# Side-chain replacements in a minibinder against a bacterial histidine kinase

The site on this bacterial histidine kinase is built largely from β-strands, where aromatic and aliphatic side chains lie among serines and acidic residues. A binder must cover the nonpolar groups without leaving their polar neighbors deprived of both water and hydrogen-bonding partners. The binder here is an 80-residue helical minibinder. All structures are computed, so every effect on binding is a prediction rather than a measurement.

Target sequence: MYEDRQGNIWFSSEGYGVYRYDGSSLRNYSTKQGLGVLAVQTIHQDREGRMWFGGGGGLYRLEGDTMKQVERNGPWR

Starting binder: SNEELYIKKLMVKTILRILKYYYKQYKKLGLDKDLVKEVKKFIKEIKKALKKGDEKMFEKVIKKFYKVMKKLLKVYRANQ

Backbone model:
């Protein structure tokens, strides 16, 4: 679970990918959005405000409405 | 509208599944027993809202979900 600097709550649910919740809208990012990991273990917002998602299957970054795989063992920070 | 009601119902169903998941995890780990009781009570409230199908009840659930998730997040951070 993670709170970003805009107050959105990011959380994972087993088998469902990652959710973003701002208090009104619940957005899901799954395989349909390019998130190809088995389970999301780490959620982080970098200094530029980019969202990062890590798990056993790789590292992903949110770009617009899609998840892009950066590296299988890329930086976590 | 009927479309808005349907969308809110789907969101509330998703909220219910998410809260059941976190309820089980926090209970298993013995995290903050008072919060676990609060989440269990909220789950019962959500089931009642789904049974009645009332749009205003759904709206209250959606707003309360944010507050409950922030409490769960606070406990999660304290136990990392």
């Amino acid at each position: 679970m993670y709170e970003d600097r805009q107050g959105n709550i990011w959380f994972s649910s087993e088998g469902y990918g990652v959710y973003r919740y701002d208090g009104s809208s619940l957005r899901n990012y799954s395989t349909k959005q390019g998130l190809g990991v088995l389970a999301v273990q780490t959620i982080h917002q970098d200094r530029e405000g980019r969202m990062w998602f890590g798990g056993g299957g790789g590292l992903y970054r949110l770009e617009g409405d899609t998840m892009k795989q950066v590296e299988r063992n890329g930086p976590w920070r | 509208s009927n479309e808005e009601l349907y969308i809110k119902k789907l969101m509330v169903k998703t909220i219910l599944r998410i809260l059941k998941y976190y309820y089980k995890q926090y209970k298993k780990l013995g995290l903050d027993k008072d919060l676990v009781k609060e989440v269990k009570k909220f789950i019962k409230e959500i089931k009642k809202a789904l049974k009645k199908g009332d749009e205003k009840m759904f709206e209250k659930v959606i707003k309360k979900f944010y507050k409950v998730m922030k409490k769960l997040l606070k406990v999660y951070r304290a136990n990392q």

The starting binder meets the target through helices 1 and 3. Helix 1 reaches target Tyr16, Tyr19 and Leu26, helix 3 reaches target Glu3 and Ile9, and both touch target Met1, Phe11 and Tyr21. Each candidate is compared with the parent sequence, the best design up to that point. All replacements are in the binder, and target residues are always identified as such.

## 1. R17V and Y22H

The helix 1 pair R17V and Y22H is predicted to be deleterious. In the parent sequence, Arg17 lies against target Tyr16 and hydrogen-bonds to target Tyr19, while Tyr22 contacts target Met1 and Phe11 and bonds to the backbone of target Ser12. Shorter side chains may fail to reach these partners, but the candidate cannot be placed reliably on the target, so its contacts are unknown.

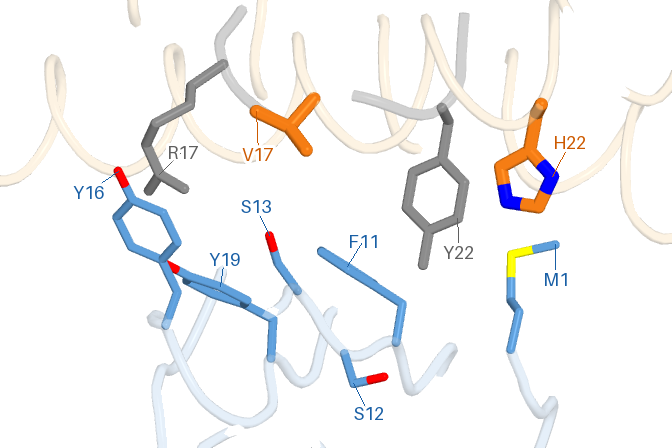
R17V and Y22H near target Met1, Phe11, Ser12, Tyr16 and Tyr19, with old side chains in gray, new ones in orange and target residues in blue. Only one of the repeated predictions is pictured each time, with dashes for its possible hydrogen bonds; only those that persist from model to model count as bonds in the text.

## 2. T14E

T14E, in helix 1, is predicted to be beneficial. Thr14 rests against target Tyr19 and Leu26, and Glu14 keeps those contacts while adding a hydrogen bond to the tyrosine. The longer side chain probably brings a good acceptor within reach of the phenolic hydroxyl. T14E is carried forward.

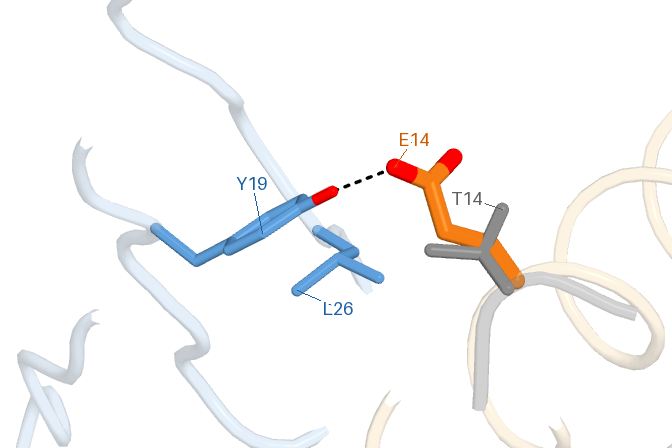
T14E with target Tyr19 and Leu26.

## 3. E14L and F65I

Combining E14L in helix 1 with F65I in helix 3 is predicted to be deleterious. Leucine cannot reproduce the side-chain hydrogen bond from Glu14 to target Tyr19, and isoleucine lacks the ring that Phe65 sets against target Tyr21. Either loss could contribute, although the modeled binding geometry is too uncertain to confirm this.

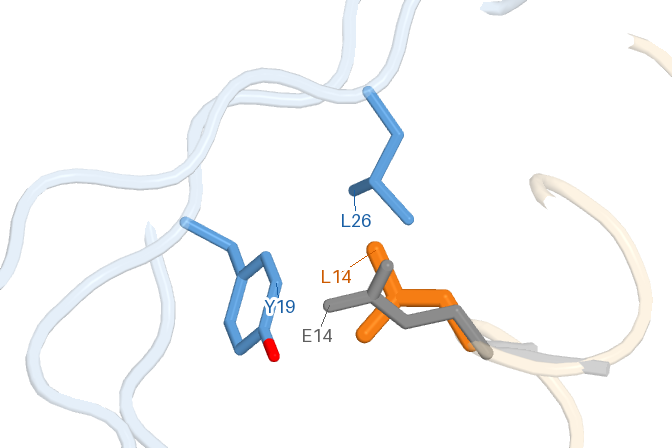
E14L, overlaid on the pose of the parent sequence, with target Tyr19 and Leu26.

## 4. I62K and L73V

Together, I62K and L73V in helix 3 are predicted to be strongly beneficial. Lys62 keeps the backbone hydrogen bond that Ile62 makes to target Tyr21 and also reaches target Ser24. Val73 stays against target Met1 and Tyr2 but gives up the leucine's contact with target Glu3, and binder Met69 gains contact with target Ile9.

Lysine may suit the polar surroundings better, and the smaller valine may let the helix settle more closely, but their contributions cannot be separated. Both enter the parent sequence.

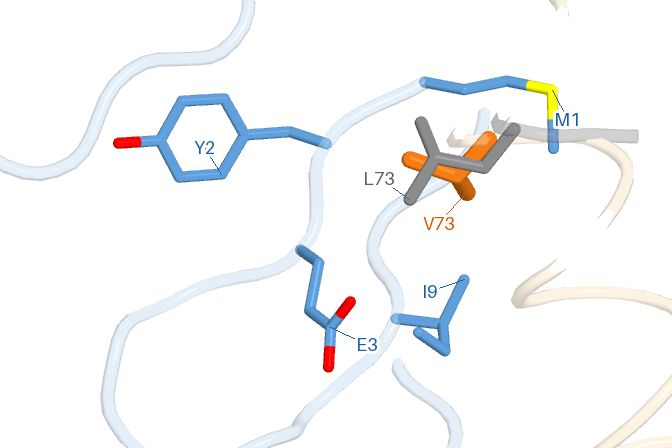
L73V with target Met1, Tyr2, Glu3 and Ile9.

## 5. Y21I

Y21I, in helix 1, is predicted to be neutral. Binder Tyr21 lies against target Ser13 and Glu14, whereas isoleucine only grazes the serine. The ring's contact with this polar patch therefore seems to contribute little, and the parent sequence is kept.

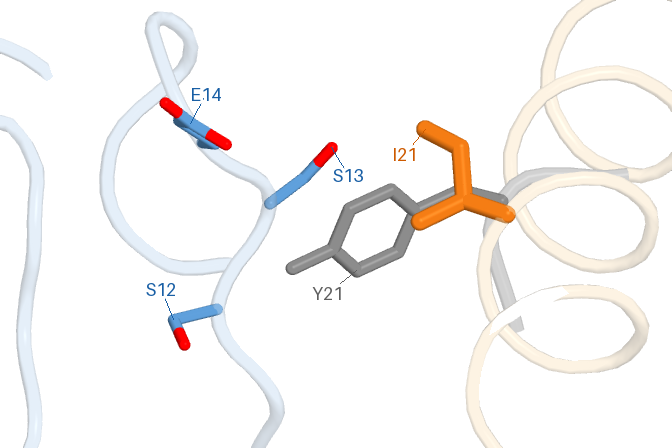
Y21I with target Ser12, Ser13 and Glu14.

## 6. Y22I and K62L

A deleterious effect is predicted for Y22I in helix 1 with K62L in helix 3. Ile22 still touches target Met1 but loses target Phe11 and the hydrogen bond to the backbone of target Ser12. Leu62 retains the backbone bond to target Tyr21 but no longer meets target Ser24, and binder Met11 loses contact with target Tyr21. Both replacements remove interactions, so neither alone can be blamed.

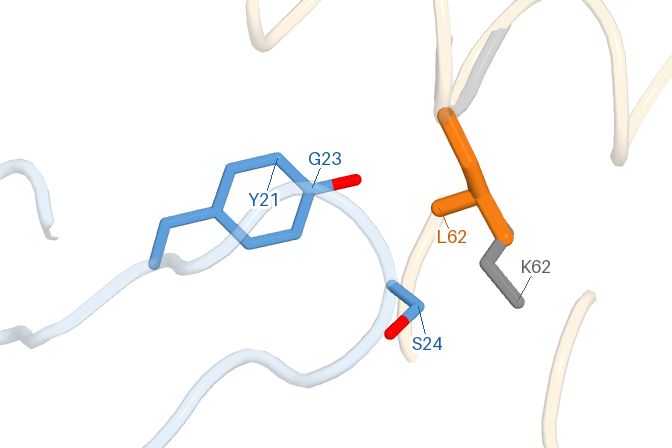
K62L with target Tyr21, Gly23 and Ser24.

## 7. E14I and I18L

E14I and I18L, a turn apart on helix 1, are predicted to be strongly deleterious. Ile14 keeps contact with target Leu26 but loses both the packing and the hydrogen bond to target Tyr19, and binder Met11 parts from target Ser25. Leu18 touches target Phe11 and Tyr19, as Ile18 does. The contacts point toward position 14, although a poorer fit of leucine at position 18 is not excluded.

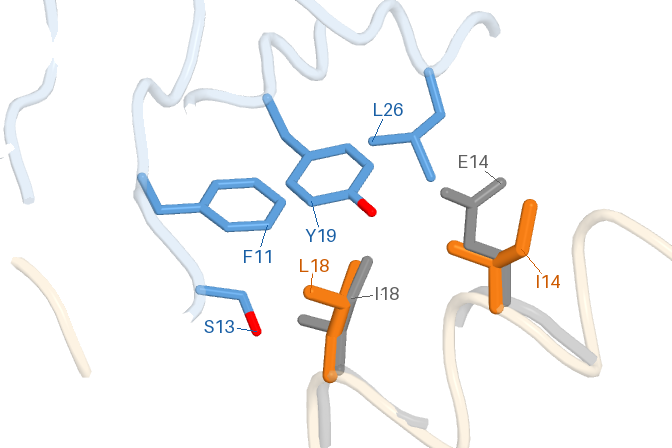
E14I and I18L with target Phe11, Ser13, Tyr19 and Leu26.

## 8. Y21F

The prediction for Y21F is neutral. Without the hydroxyl, the ring remains against target Glu14 and loses target Ser13. As with Y21I, the tyrosine appears dispensable, but the replacement offers no advantage and is not adopted.

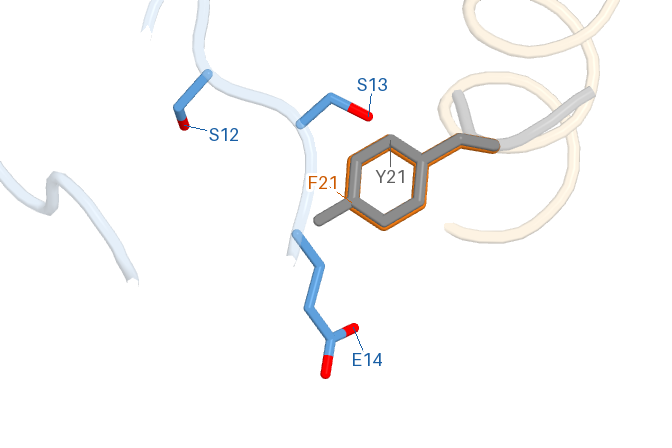
Y21F with target Ser12, Ser13 and Glu14.

## 9. M69Q

M69Q, in helix 3, is predicted to be strongly deleterious. Methionine and glutamine both contact target Ile9 and Phe11, so a change of partners does not explain the result. A likely cause is polarity: an amide pressed against these hydrocarbon side chains sheds water without receiving hydrogen bonds in return.

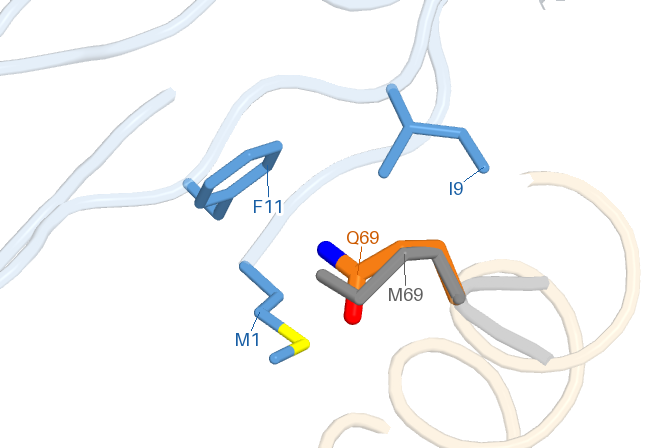
M69Q with target Met1, Ile9 and Phe11.

## 10. R17M and Y22R

R17M with Y22R is predicted to be deleterious. Arg17 hydrogen-bonds to target Ser13 and Tyr19 and lies against target Tyr16, whereas Met17 finds no lasting partner. Arg22 preserves the tyrosine's contact with target Met1 and its bond to the backbone of target Ser12, but loses target Phe11.

Elsewhere, binder Ile18, Tyr21 and Leu72 lose target Tyr19, Glu14 and Met1, respectively. New packing between binder Lys70 and target Glu3 apparently does not compensate.

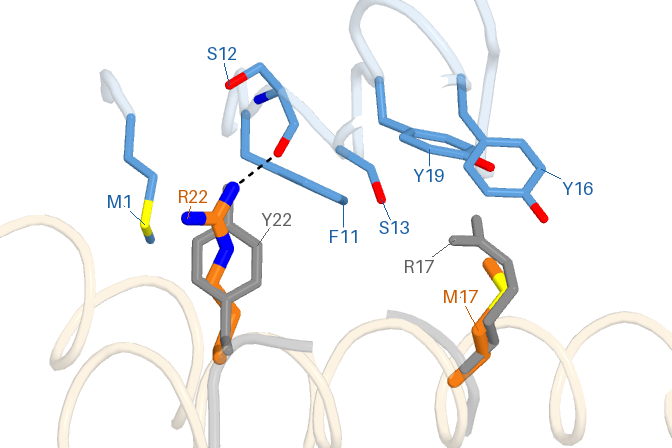
R17M and Y22R with target Met1, Phe11, Ser12, Ser13, Tyr16 and Tyr19.

## 11. E14F

On its own, E14F is predicted to be strongly deleterious. Phenylalanine still touches target Tyr19 and Leu26 but cannot form the glutamate's hydrogen bond. Target Tyr19 also loses its bond to binder Arg17 and its contact with binder Ile18, suggesting that the bulky ring disturbs the surrounding arrangement. Added packing of binder Lys70 on target Glu3 and binder Arg77 on target Tyr2 does not rescue the candidate.

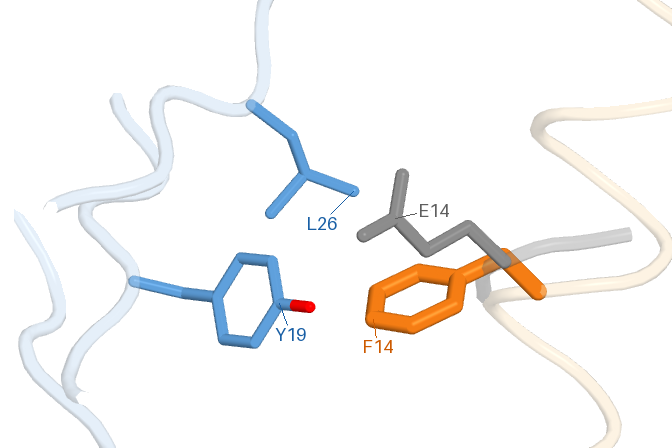
E14F with target Tyr19 and Leu26.

## 12. Y21E and Y76F

Y21E in helix 1 and Y76F in helix 3 are jointly predicted to be beneficial. Where binder Tyr21 only rests against the surface, Glu21 hydrogen-bonds to target Ser13 and the backbone of target Glu14, despite that residue's nearby negative charge. Phe76 keeps the contact of Tyr76 with target Met1, and binder Arg77 gains target Tyr2.

The new hydrogen bonds plausibly outweigh the repulsion, but neither replacement is tested alone. Both are carried forward.

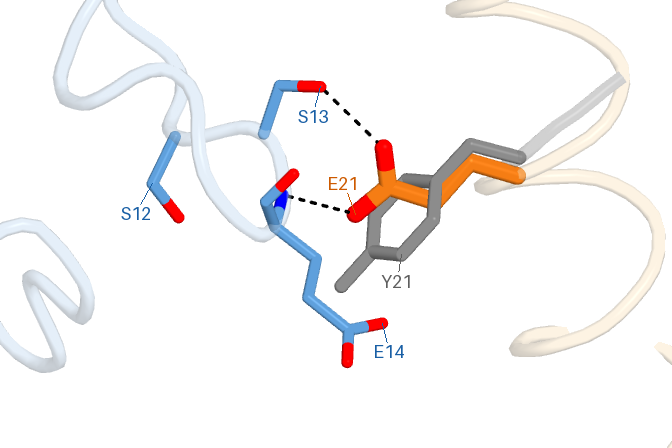
Y21E with target Ser12, Ser13 and Glu14.

## 13. K24R and R77H

K24R in helix 1 with R77H in helix 3 is predicted to be neutral. Neither lysine nor arginine at position 24 engages the target steadily. His77 exchanges the arginine's contact with target Tyr2 for a hydrogen bond to the backbone of target Met1, apparently an even trade. The parent sequence stands.

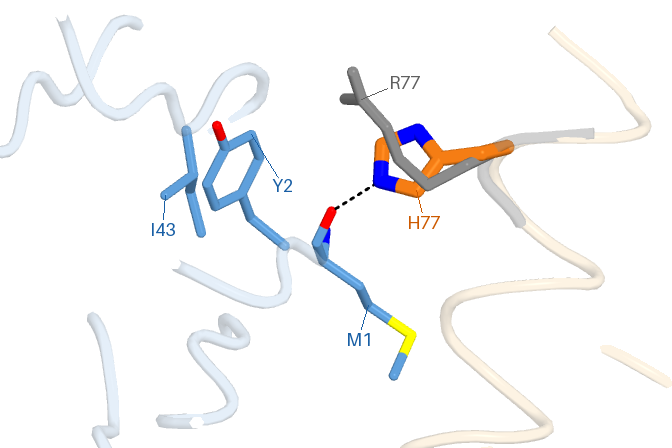
R77H with target Met1, Tyr2 and Ile43.

## 14. K41R and R77H

Pairing K41R in helix 2 with R77H gives a neutral prediction. Position 41 keeps its positive charge and has no persistent target contact in either form. His77 again leaves target Tyr2 for the backbone of target Met1, which supports the view that these interactions are of similar value. Neither replacement is retained.

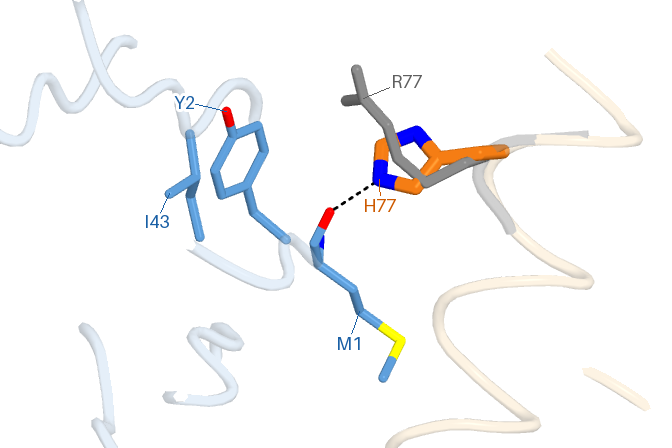
R77H beside target Met1, Tyr2 and Ile43.

## 15. F76W and N79S

F76W and N79S, near the end of helix 3, are predicted to be neutral. Tryptophan lies against target Met1 as phenylalanine does, and the larger ring finds no further partner. Neither Asn79 nor Ser79 holds a target contact. The parent sequence is unchanged.

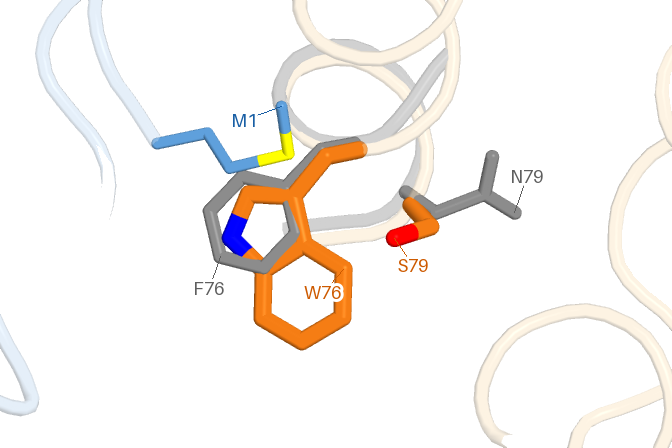
F76W and N79S with target Met1.

## 16. I7R and Y26F

The helix 1 replacements I7R and Y26F are predicted to be neutral and are not adopted. Position 7 has no stable target contact with either side chain. Phe26 preserves the contact of Tyr26 with target Met1, suggesting that the hydroxyl is unnecessary there.

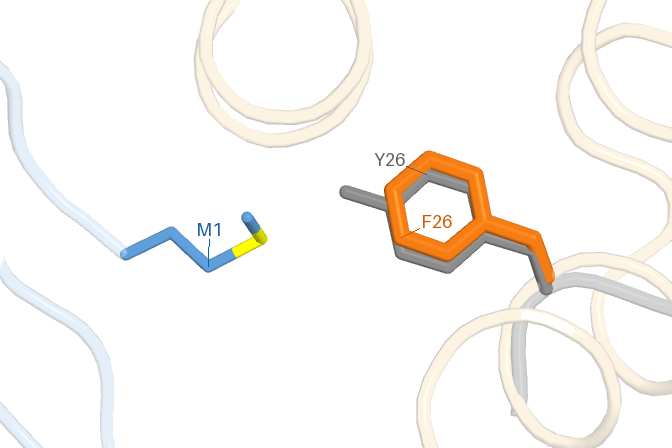
Y26F with target Met1.

## 17. F76M and R77N

F76M combined with R77N is predicted to be deleterious. Phe76 and Arg77 lie against target Met1 and Tyr2, respectively, while neither Met76 nor Asn77 maintains a contact. The end of helix 3 thus appears to contribute by covering the start of the target chain, though the share of each position is unresolved.

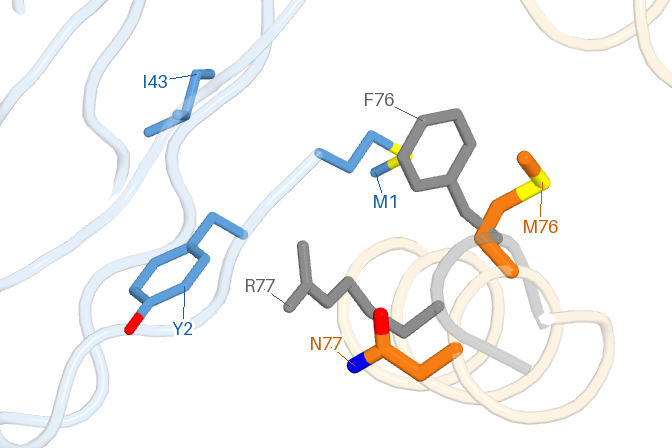
F76M and R77N with target Met1, Tyr2 and Ile43.

## 18. D34K

The charge reversal D34K, in helix 2, is predicted to be neutral. Neither side chain makes a lasting contact with the target. Binder Arg77 loses target Tyr2 in this model, which suggests that this contact alone matters little. Asp34 is kept.

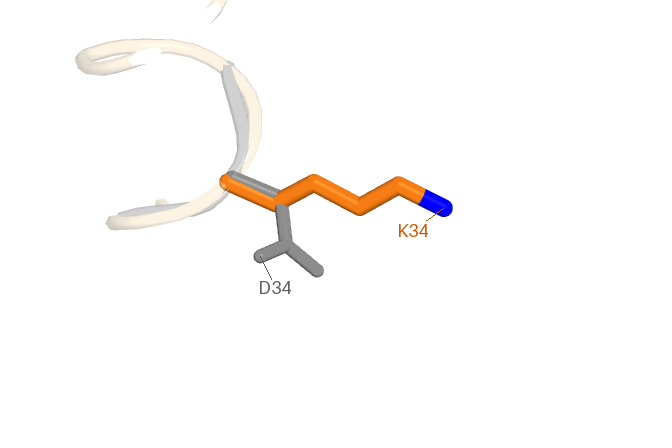
D34K, with no target residue close enough to be drawn.

## 19. R77H and N79S

A neutral effect is predicted for R77H with N79S. His77 once more bonds to the backbone of target Met1 in place of the arginine's contact with target Tyr2, and position 79 remains without a steady partner. The parent sequence is retained.

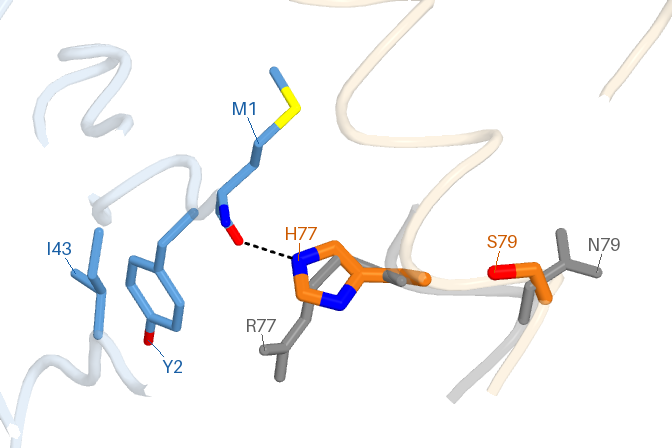
R77H and N79S with target Met1, Tyr2 and Ile43.

## Final design

The best design is candidate 12, which carries T14E, Y21E, I62K, L73V and Y76F. It is predicted to be a large improvement on the starting binder, and its interface is modeled with confidence.

Final binder: SNEELYIKKLMVKEILRILKEYYKQYKKLGLDKDLVKEVKKFIKEIKKALKKGDEKMFEKVKKKFYKVMKKLVKVFRANQ

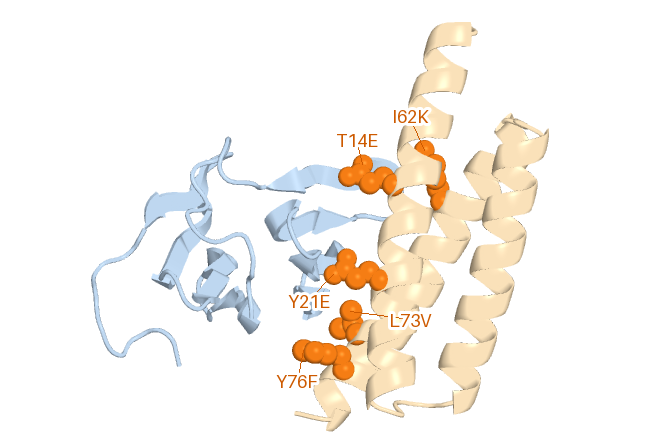
The final complex, with the target in pale blue, the binder in pale orange and side chains that differ from the start as orange spheres.

## What the target asks of a binder

Along helix 1, the predictions favor side chains that satisfy the target's hydroxyl and backbone groups. Binder Glu14 bonds to target Tyr19, Arg17 to target Ser13 and Tyr19, and Glu21 to target Ser13 and the adjacent backbone. Binder Tyr22 combines a bond to the backbone of target Ser12 with packing on target Phe11. The evidence is most direct for position 14, because support for the others comes from paired replacements.

Over target Met1, Ile9 and Phe11, the predictions favor nonpolar side chains, most clearly binder Met69. Lys62 and Val73 are favored as a pair, and either phenylalanine or tryptophan serves at position 76. Binder Met11, Ile18, Phe65, Tyr66 and Leu72 add to the modeled packing, and Lys70 forms a salt bridge with target Glu3, although none of these is varied alone.

The predictions argue against hydrophobic replacements at binder position 14, a polar amide at 69, replacing Arg17 and Tyr22 together, and giving up the contacts at 76 and 77 at once. Replacements away from the interface offer no evident gain. The favored binder keeps the target's hydrophobic patch under nonpolar side chains and supplies hydrogen-bonding partners to the polar groups beside it.